Substitutions in a nanobody directed against a putative restriction endonuclease domain

The target site posed a problem of mixed chemistry: tryptophan, methionine and other nonpolar side chains lay beside acidic and amide groups, so a binder had to cover oily surface while accommodating charges and hydrogen bonds. The target was a putative restriction endonuclease domain-containing protein from unclassified Alphaproteobacteria, possibly a single domain of it. All structures and binding effects were predicted by computation, and none was measured experimentally.

Target sequence: MNAPLDLKLRKPEFLRWVQEREGRYELKGGIVTVQAGTTRGHAIICARFLSEILGQLDRNAWEACIADLGVEIGETVRYPDVLVESAGRDGRDLSTSEPALLVEVLSPSSVGTDMTEKPAEYAMLPTLKAYIVASQEEPIVWIWSRGQPQGGAVGEMPQQPLEIAGRDGIIEVPDLGLALSLSEIYRSIGTQ

Starting nanobody sequence: QVQLQESGGGLVQAGGSLRLSCAASERDLDDYKIGWFRQAPGREREFLAQIILRVDVPYYAESVKDRTTISRDNAKNTVYLEMNNLNADDTGIYFCAAAKRGMLNNLENVDYWGQGTQVTVSS

Structure prediction before any mutation:
Amino acid sequence: MNAPLDLKLRKPEFLRWVQEREGRYELKGGIVTVQAGTTRGHAIICARFLSEILGQLDRNAWEACIADLGVEIGETVRYPDVLVESAGRDGRDLSTSEPALLVEVLSPSSVGTDMTEKPAEYAMLPTLKAYIVASQEEPIVWIWSRGQPQGGAVGEMPQQPLEIAGRDGIIEVPDLGLALSLSEIYRSIGTQ
Amino acid sequence: QVQLQESGGGLVQAGGSLRLSCAASERDLDDYKIGWFRQAPGREREFLAQIILRVDVPYYAESVKDRTTISRDNAKNTVYLEMNNLNADDTGIYFCAAAKRGMLNNLENVDYWGQGTQVTVSS
Repeated sequence: MNAPLDLKLRKPEFLRWVQEREGRYELKGGIVTVQAGTTRGHAIICARFLSEILGQLDRNAWEACIADLGVEIGETVRYPDVLVESAGRDGRDLSTSEPALLVEVLSPSSVGTDMTEKPAEYAMLPTLKAYIVASQEEPIVWIWSRGQPQGGAVGEMPQQPLEIAGRDGIIEVPDLGLALSLSEIYRSIGTQ
Repeated sequence: QVQLQESGGGLVQAGGSLRLSCAASERDLDDYKIGWFRQAPGREREFLAQIILRVDVPYYAESVKDRTTISRDNAKNTVYLEMNNLNADDTGIYFCAAAKRGMLNNLENVDYWGQGTQVTVSS
């Protein structure tokens, strides 16, 4: 249900436009898209990701926030469910170009975009250390982790993710000091 | 125990196409990645493509992505590999593979292999 509207906006106009509206929107190449509403399961998993990240993150160096801060990539603005960026930014900003971690929790309407289009878009952000896509129904996540720098060049994001599955799974983002337990994120979620 | 049965191999003309099938014995494949490898004589098995069945999302090796399609027949528990514009370097044994945990582009994750089917590309 992520459908384009018959509405074209430039990024600054979009960022202001979205501030005065209820609902979830993104900008894809100048075209406004409506994002589907969330379920209880989606909301709980997003909250648990944020809680686990905040519990482990060096908060003097990093800040984590939820889906209300836009991520700019070219003429596209995305609102990932959770993001991490360096601390000390202006609290009045509506967007960032320099996320360090992005998390998307799957919905039926977003699977293809989250698993194909967005990894390619986010790979263009040189600050991004990892991109995580999480199932809302089962303890399964997919992670794209930036490789180590070589010769001073920024490492590359892989084209395919690593899959971490099962309640004993651990999501590691070493550059942020994170080891996120699927047993905590998916506690009481998914079939036995 | 998942059993994988490949079919569709054989002799193919250079410039032609192949379409391989992998029939799986498991009734519910949604927990699996199913994909394809090939092995040329004297070489290691090479990952070609996989599909994450839980989410129906395909991934491809960079070397073949421009001419390769992997797909699933929802009704039949069958996964297909189509590859176009074949040349002699495509000759080899093509294997279907399945993994329950992890992704197939890491050989350590493969839980089940098919027996393989020979594809020979002639000039």

Residues were numbered sequentially along each chain, without an antibody numbering scheme. Substitutions were always in the nanobody, and each mutant was compared with the parent sequence, the best design up to that point.

The first mutant combined Y to F at position 59, in CDR2, with M to H at position 103, in CDR3, and gave a large predicted loss. In the parent, Y59 hydrogen-bonded to the backbone of target M115 and rested against Q160 and P161, while M103 lay along target P161, L162 and E163. The mutant lacked the hydroxyl and exchanged a flexible nonpolar chain for a polar ring. It could not be placed reliably on the target, and the two effects were not separable.

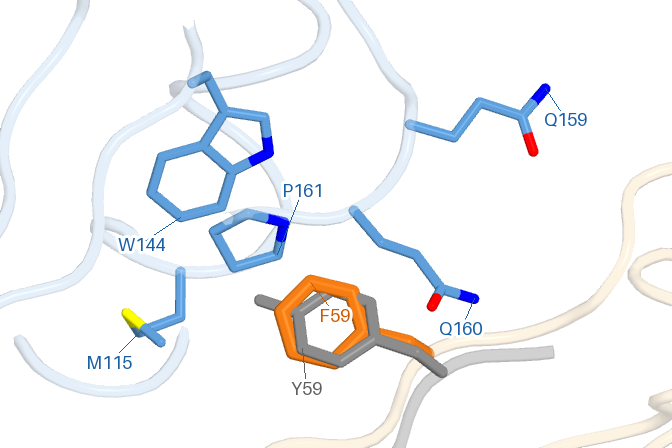
Y to F at position 59 near target M115, Q160 and P161, with the old side chain gray, the new one orange and target residues blue. These views use one predicted model apiece and draw its polar contacts as dashes; the text goes by what most predictions agree on, which may be fewer bonds.

K to R at both position 33 (CDR1) and position 100 (CDR3) sharply decreased predicted affinity. K33 had formed a salt bridge with target E163, which K100 only grazed. Both charges were conserved, yet no dependable binding mode emerged, suggesting that side-chain shape mattered at one or both positions.

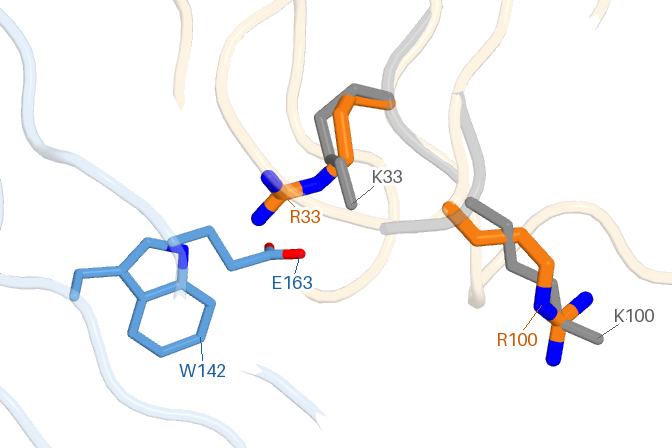
K to R at positions 33 and 100, overlaid on the parent's pose, with target W142 and E163.

K to R at position 33, paired with N to D at position 105 in CDR3, also made a much poorer predicted binder. N105 had only brushed target Q160, and the mutant's position was uncertain. The broader arginine may have fitted poorly beside E163, or the added negative charge may have been repelled by this acidic surface.

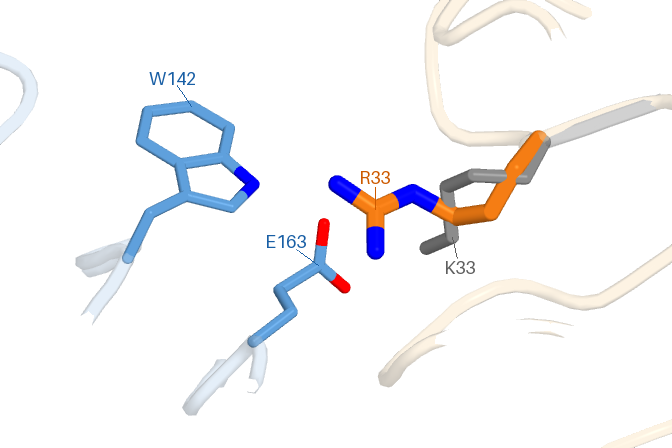
K to R at position 33, superimposed on the parent's pose, with target W142 and E163.

I to F at position 52, in CDR2, was computed to be strongly unfavorable. I52 had nestled against target W142. Although two aromatic rings can pack well, the mutant had no well-defined pose, perhaps because phenylalanine was too large for the available space.

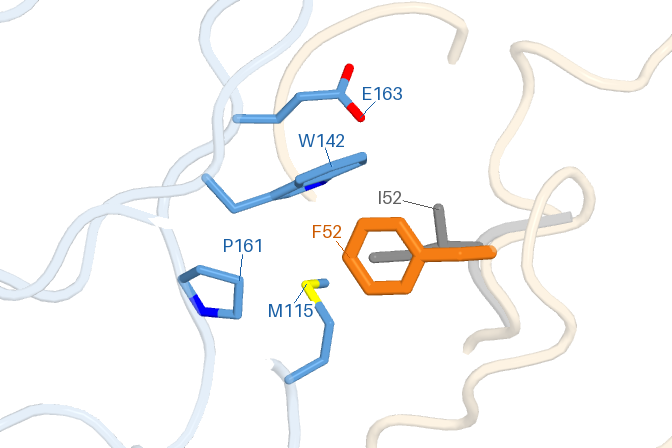
I to F at position 52, overlaid on the parent's pose, with target M115, W142, P161 and E163.

N to S at position 105 produced a large predicted loss. The parent's marginal contact with target Q160 did not explain why the mutant could no longer be placed with confidence.

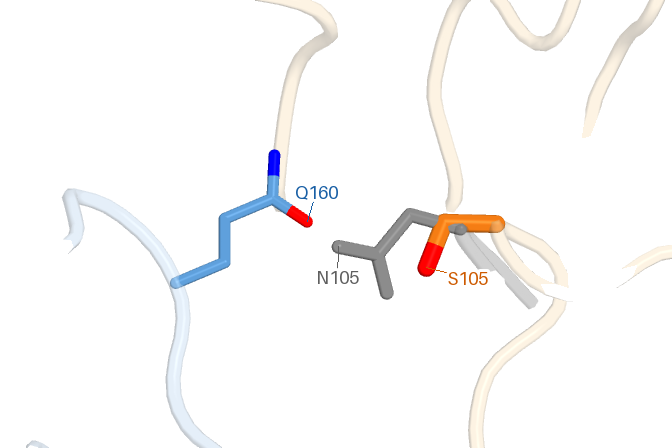
N to S at position 105, with target Q160.

With Y to A at position 59, predicted affinity decreased steeply. Alanine offered neither the hydroxyl that reached the target M115 backbone nor the ring that covered Q160 and P161, which plausibly accounted for the lack of a reliable pose.

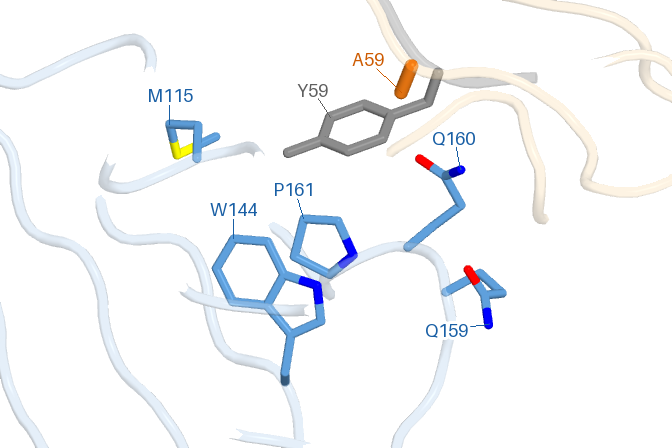
Y to A at position 59, with target M115, Q160 and P161.

Y to W at position 59 together with G to R at position 102, in CDR3, was highly unfavorable in the computation. The G102 backbone had hydrogen-bonded to target E163. Both substitutions added bulk at the interface, and either could have caused the uncertain placement.

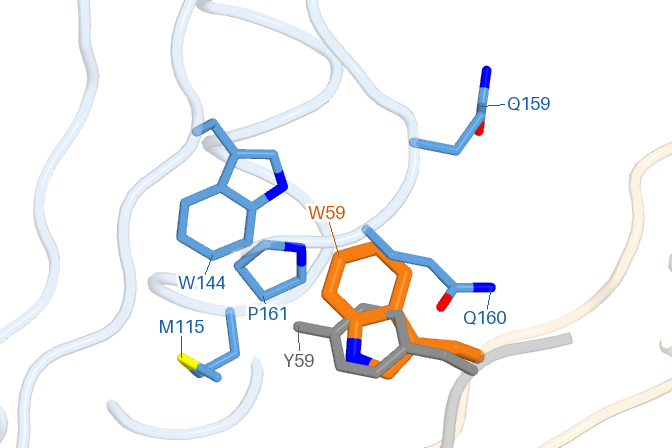
Y to W at position 59, with target M115, W144, Q160 and P161.

The mutant with V to E at position 57 and Y to K at position 59 was a far poorer predicted binder. These CDR2 residues had both contacted target M115, V57 through nonpolar packing. No credible complex was obtained, possibly because burying charges against methionine and proline would cost them their hydration with little in return.

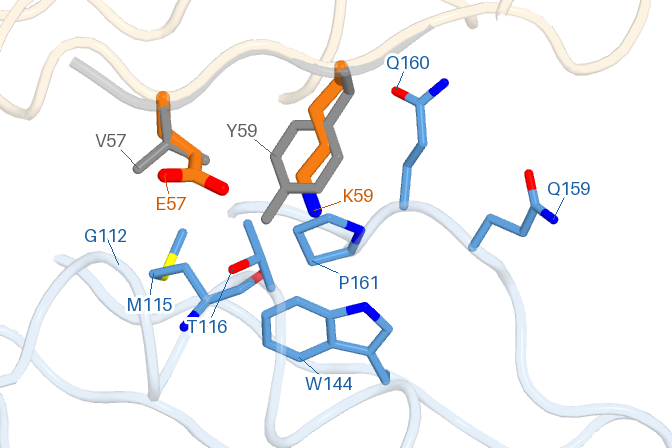
V to E at position 57 and Y to K at position 59, laid onto the parent's pose, with target M115, T116, Q160 and P161.

Y to H at position 59 led to a large predicted loss. The binding mode became uncertain, so the smaller, more polar ring was apparently an inadequate replacement for tyrosine against target Q160 and P161.

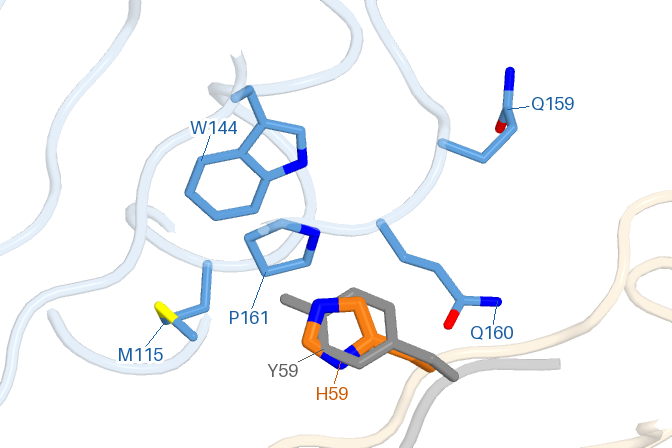
Y to H at position 59, with target M115, Q160 and P161.

G to N at position 102 gave a clear predicted gain. N102 made no persistent target contact, and both its backbone hydrogen bond to E163 and the salt bridge from nanobody R101 to target D168 disappeared. Meanwhile V55 in CDR2, already against target V111, gained packing on M115 and W142. The local contacts did not explain the gain, although replacing flexible glycine may have steadied CDR3 or shifted the nanobody toward the nonpolar patch. This mutant became the parent sequence.

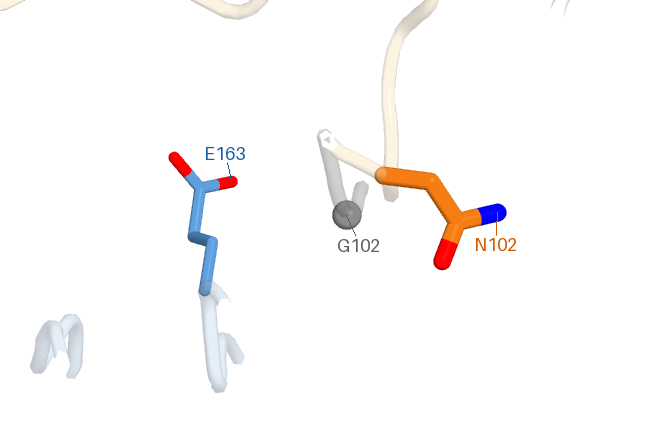
G to N at position 102, with target E163.

Y to F at position 59, alone on this parent, left predicted affinity essentially unchanged. The hydrogen bond to the target M115 backbone was lost, as were the packing of V55 on M115 and a hydrogen bond from framework E62 to target Q159. F59 nevertheless packed against target W144, Q160 and P161, as Y59 did in this parent. The ring therefore seemed more important than its hydroxyl. This cast suspicion on H103 in the first mutant, although that parent was different. Y59 was retained.

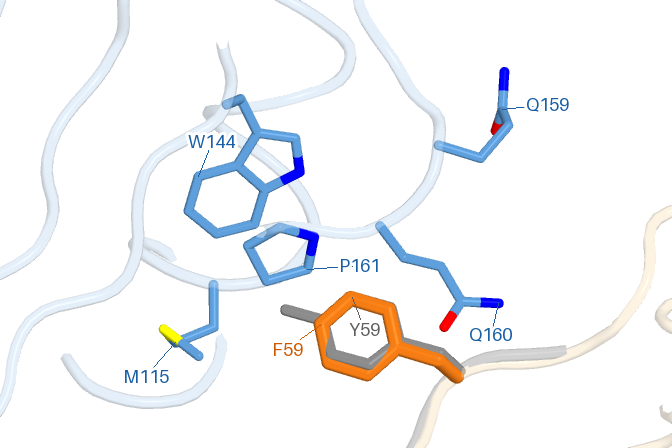
Y to F at position 59, with target M115, W144, Q159, Q160 and P161.

V to K at position 55 was computed to be very unfavorable. V55 had sat among target V111, M115 and W142, a nonpolar cluster that probably could not accommodate a long, charged side chain. The mutant had no trustworthy pose.

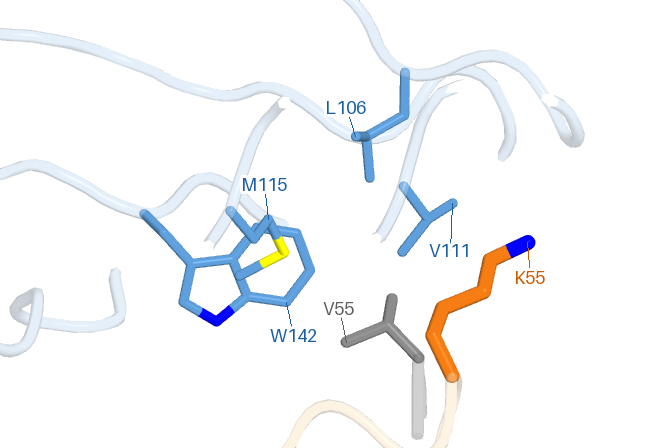
V to K at position 55, overlaid on the parent's pose, with target L106, V111, M115 and W142.

Predicted affinity fell sharply with K to E at position 33 and D to G at position 56, in CDR2. D56 had made no lasting target contact, whereas K33 had paired with target E163. Repulsion between the two glutamates was the likelier reason for the uncertain placement, but a glycine-loosened loop could not be excluded.

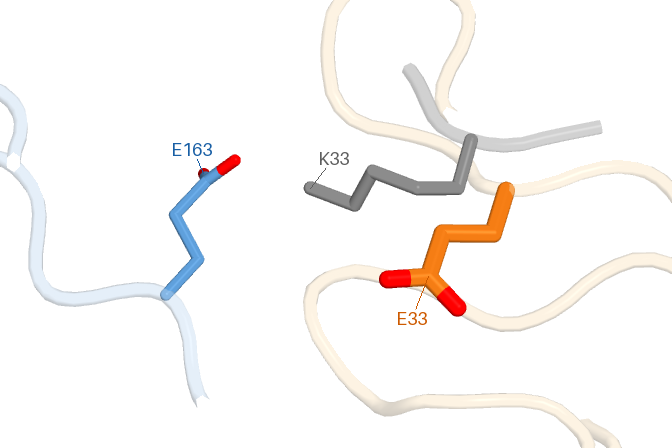
K to E at position 33, with target E163.

D to H at position 31, in CDR1, combined with R to Y at position 54, in CDR2, made a plainly better predicted binder. D31 had made no stable target contact, but H31 packed against and hydrogen-bonded to E138. R54 had touched target E138 and I140, with a salt bridge to E138. Y54 gave up that bridge, kept the packing, extended it to S135 and W142, and hydrogen-bonded to S135. Elsewhere, K33 gained packing on target E163 and V55 lost it on M115. Broader coverage and one less negative charge near E138 may both have helped, but neither substitution was tested alone. Both entered the parent sequence.

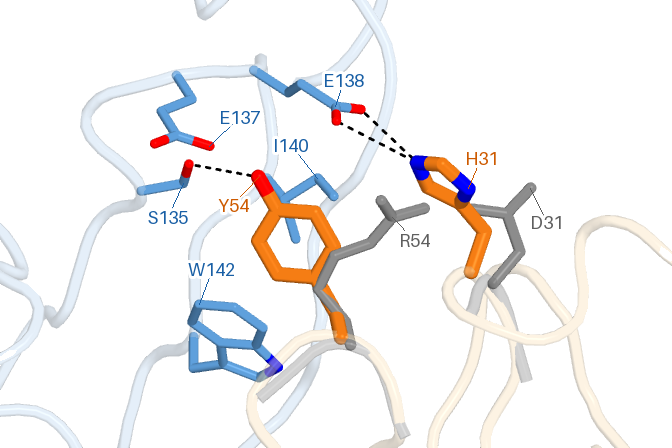
D to H at position 31 and R to Y at position 54, with target S135, E138, I140 and W142.

H to R at position 31 with Y to R at position 54 caused a large predicted loss. R31 held no consistent target contact. R54 restored the salt bridge to E138 but lacked tyrosine's contacts with S135, I140 and W142, and nanobody M103 lost its packing on target L162. Opposite charge alone apparently could not replace the fit of the two rings.

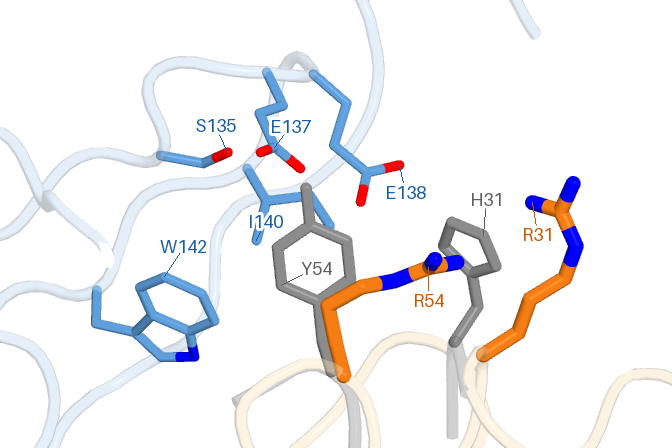
H to R at position 31 and Y to R at position 54, with target S135, E138, I140 and W142.

Y to R at position 59 greatly decreased predicted affinity. The ring that had covered target Q160 and P161 gave way to a flexible cation, and no convincing pose remained, consistent with a need for an uncharged, largely nonpolar ring.

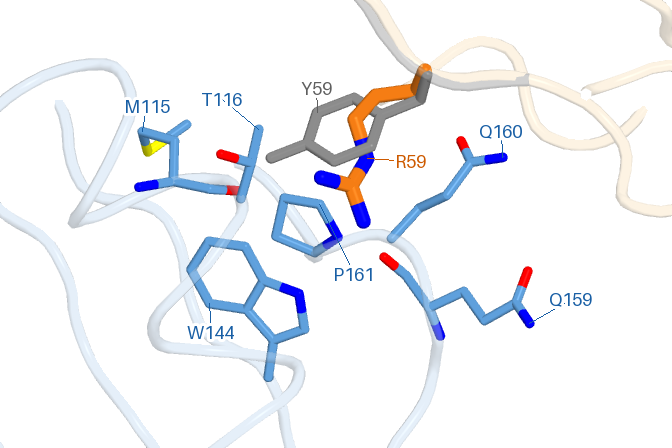
Y to R at position 59, superimposed on the parent's pose, with target M115, Q160 and P161.

The best design overall carried D to H at position 31, R to Y at position 54 and G to N at position 102. It was a far better predicted binder than the starting nanobody, with a confidently modelled interface in which R101 again formed a salt bridge with target D168.

Final nanobody sequence: QVQLQESGGGLVQAGGSLRLSCAASERDLDHYKIGWFRQAPGREREFLAQIILYVDVPYYAESVKDRTTISRDNAKNTVYLEMNNLNADDTGIYFCAAAKRNMLNNLENVDYWGQGTQVTVSS

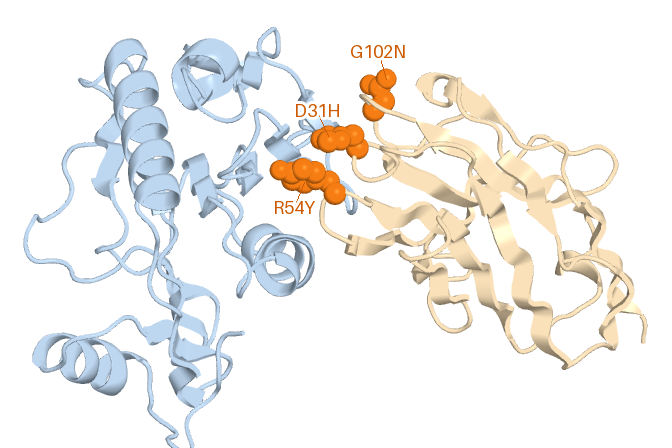
The final complex, with the target pale blue, the nanobody pale orange and side chains differing from the start as orange spheres.

The predictions favored compact nonpolar side chains at nanobody positions 52, 55 and probably 57, against target V111, M115 and W142, and tyrosine or phenylalanine at position 59, over Q160 and P161. They favored H31 and Y54 as a pair around target S135, E138 and I140, and asparagine over glycine at position 102. K33 opposite target E163 and M103 along P161 to E163 appeared worth keeping, although neither was changed alone. R101 and the contacts of nanobody F47, Q50 and E62 with target Q159 and Q160 completed the interface but were never varied. The predictions argued against charge in the nonpolar patch, phenylalanine at position 52, small or polar replacements at position 59 and serine at position 105. Despite the acidity of the site, every mutant that introduced arginine was a poorer predicted binder.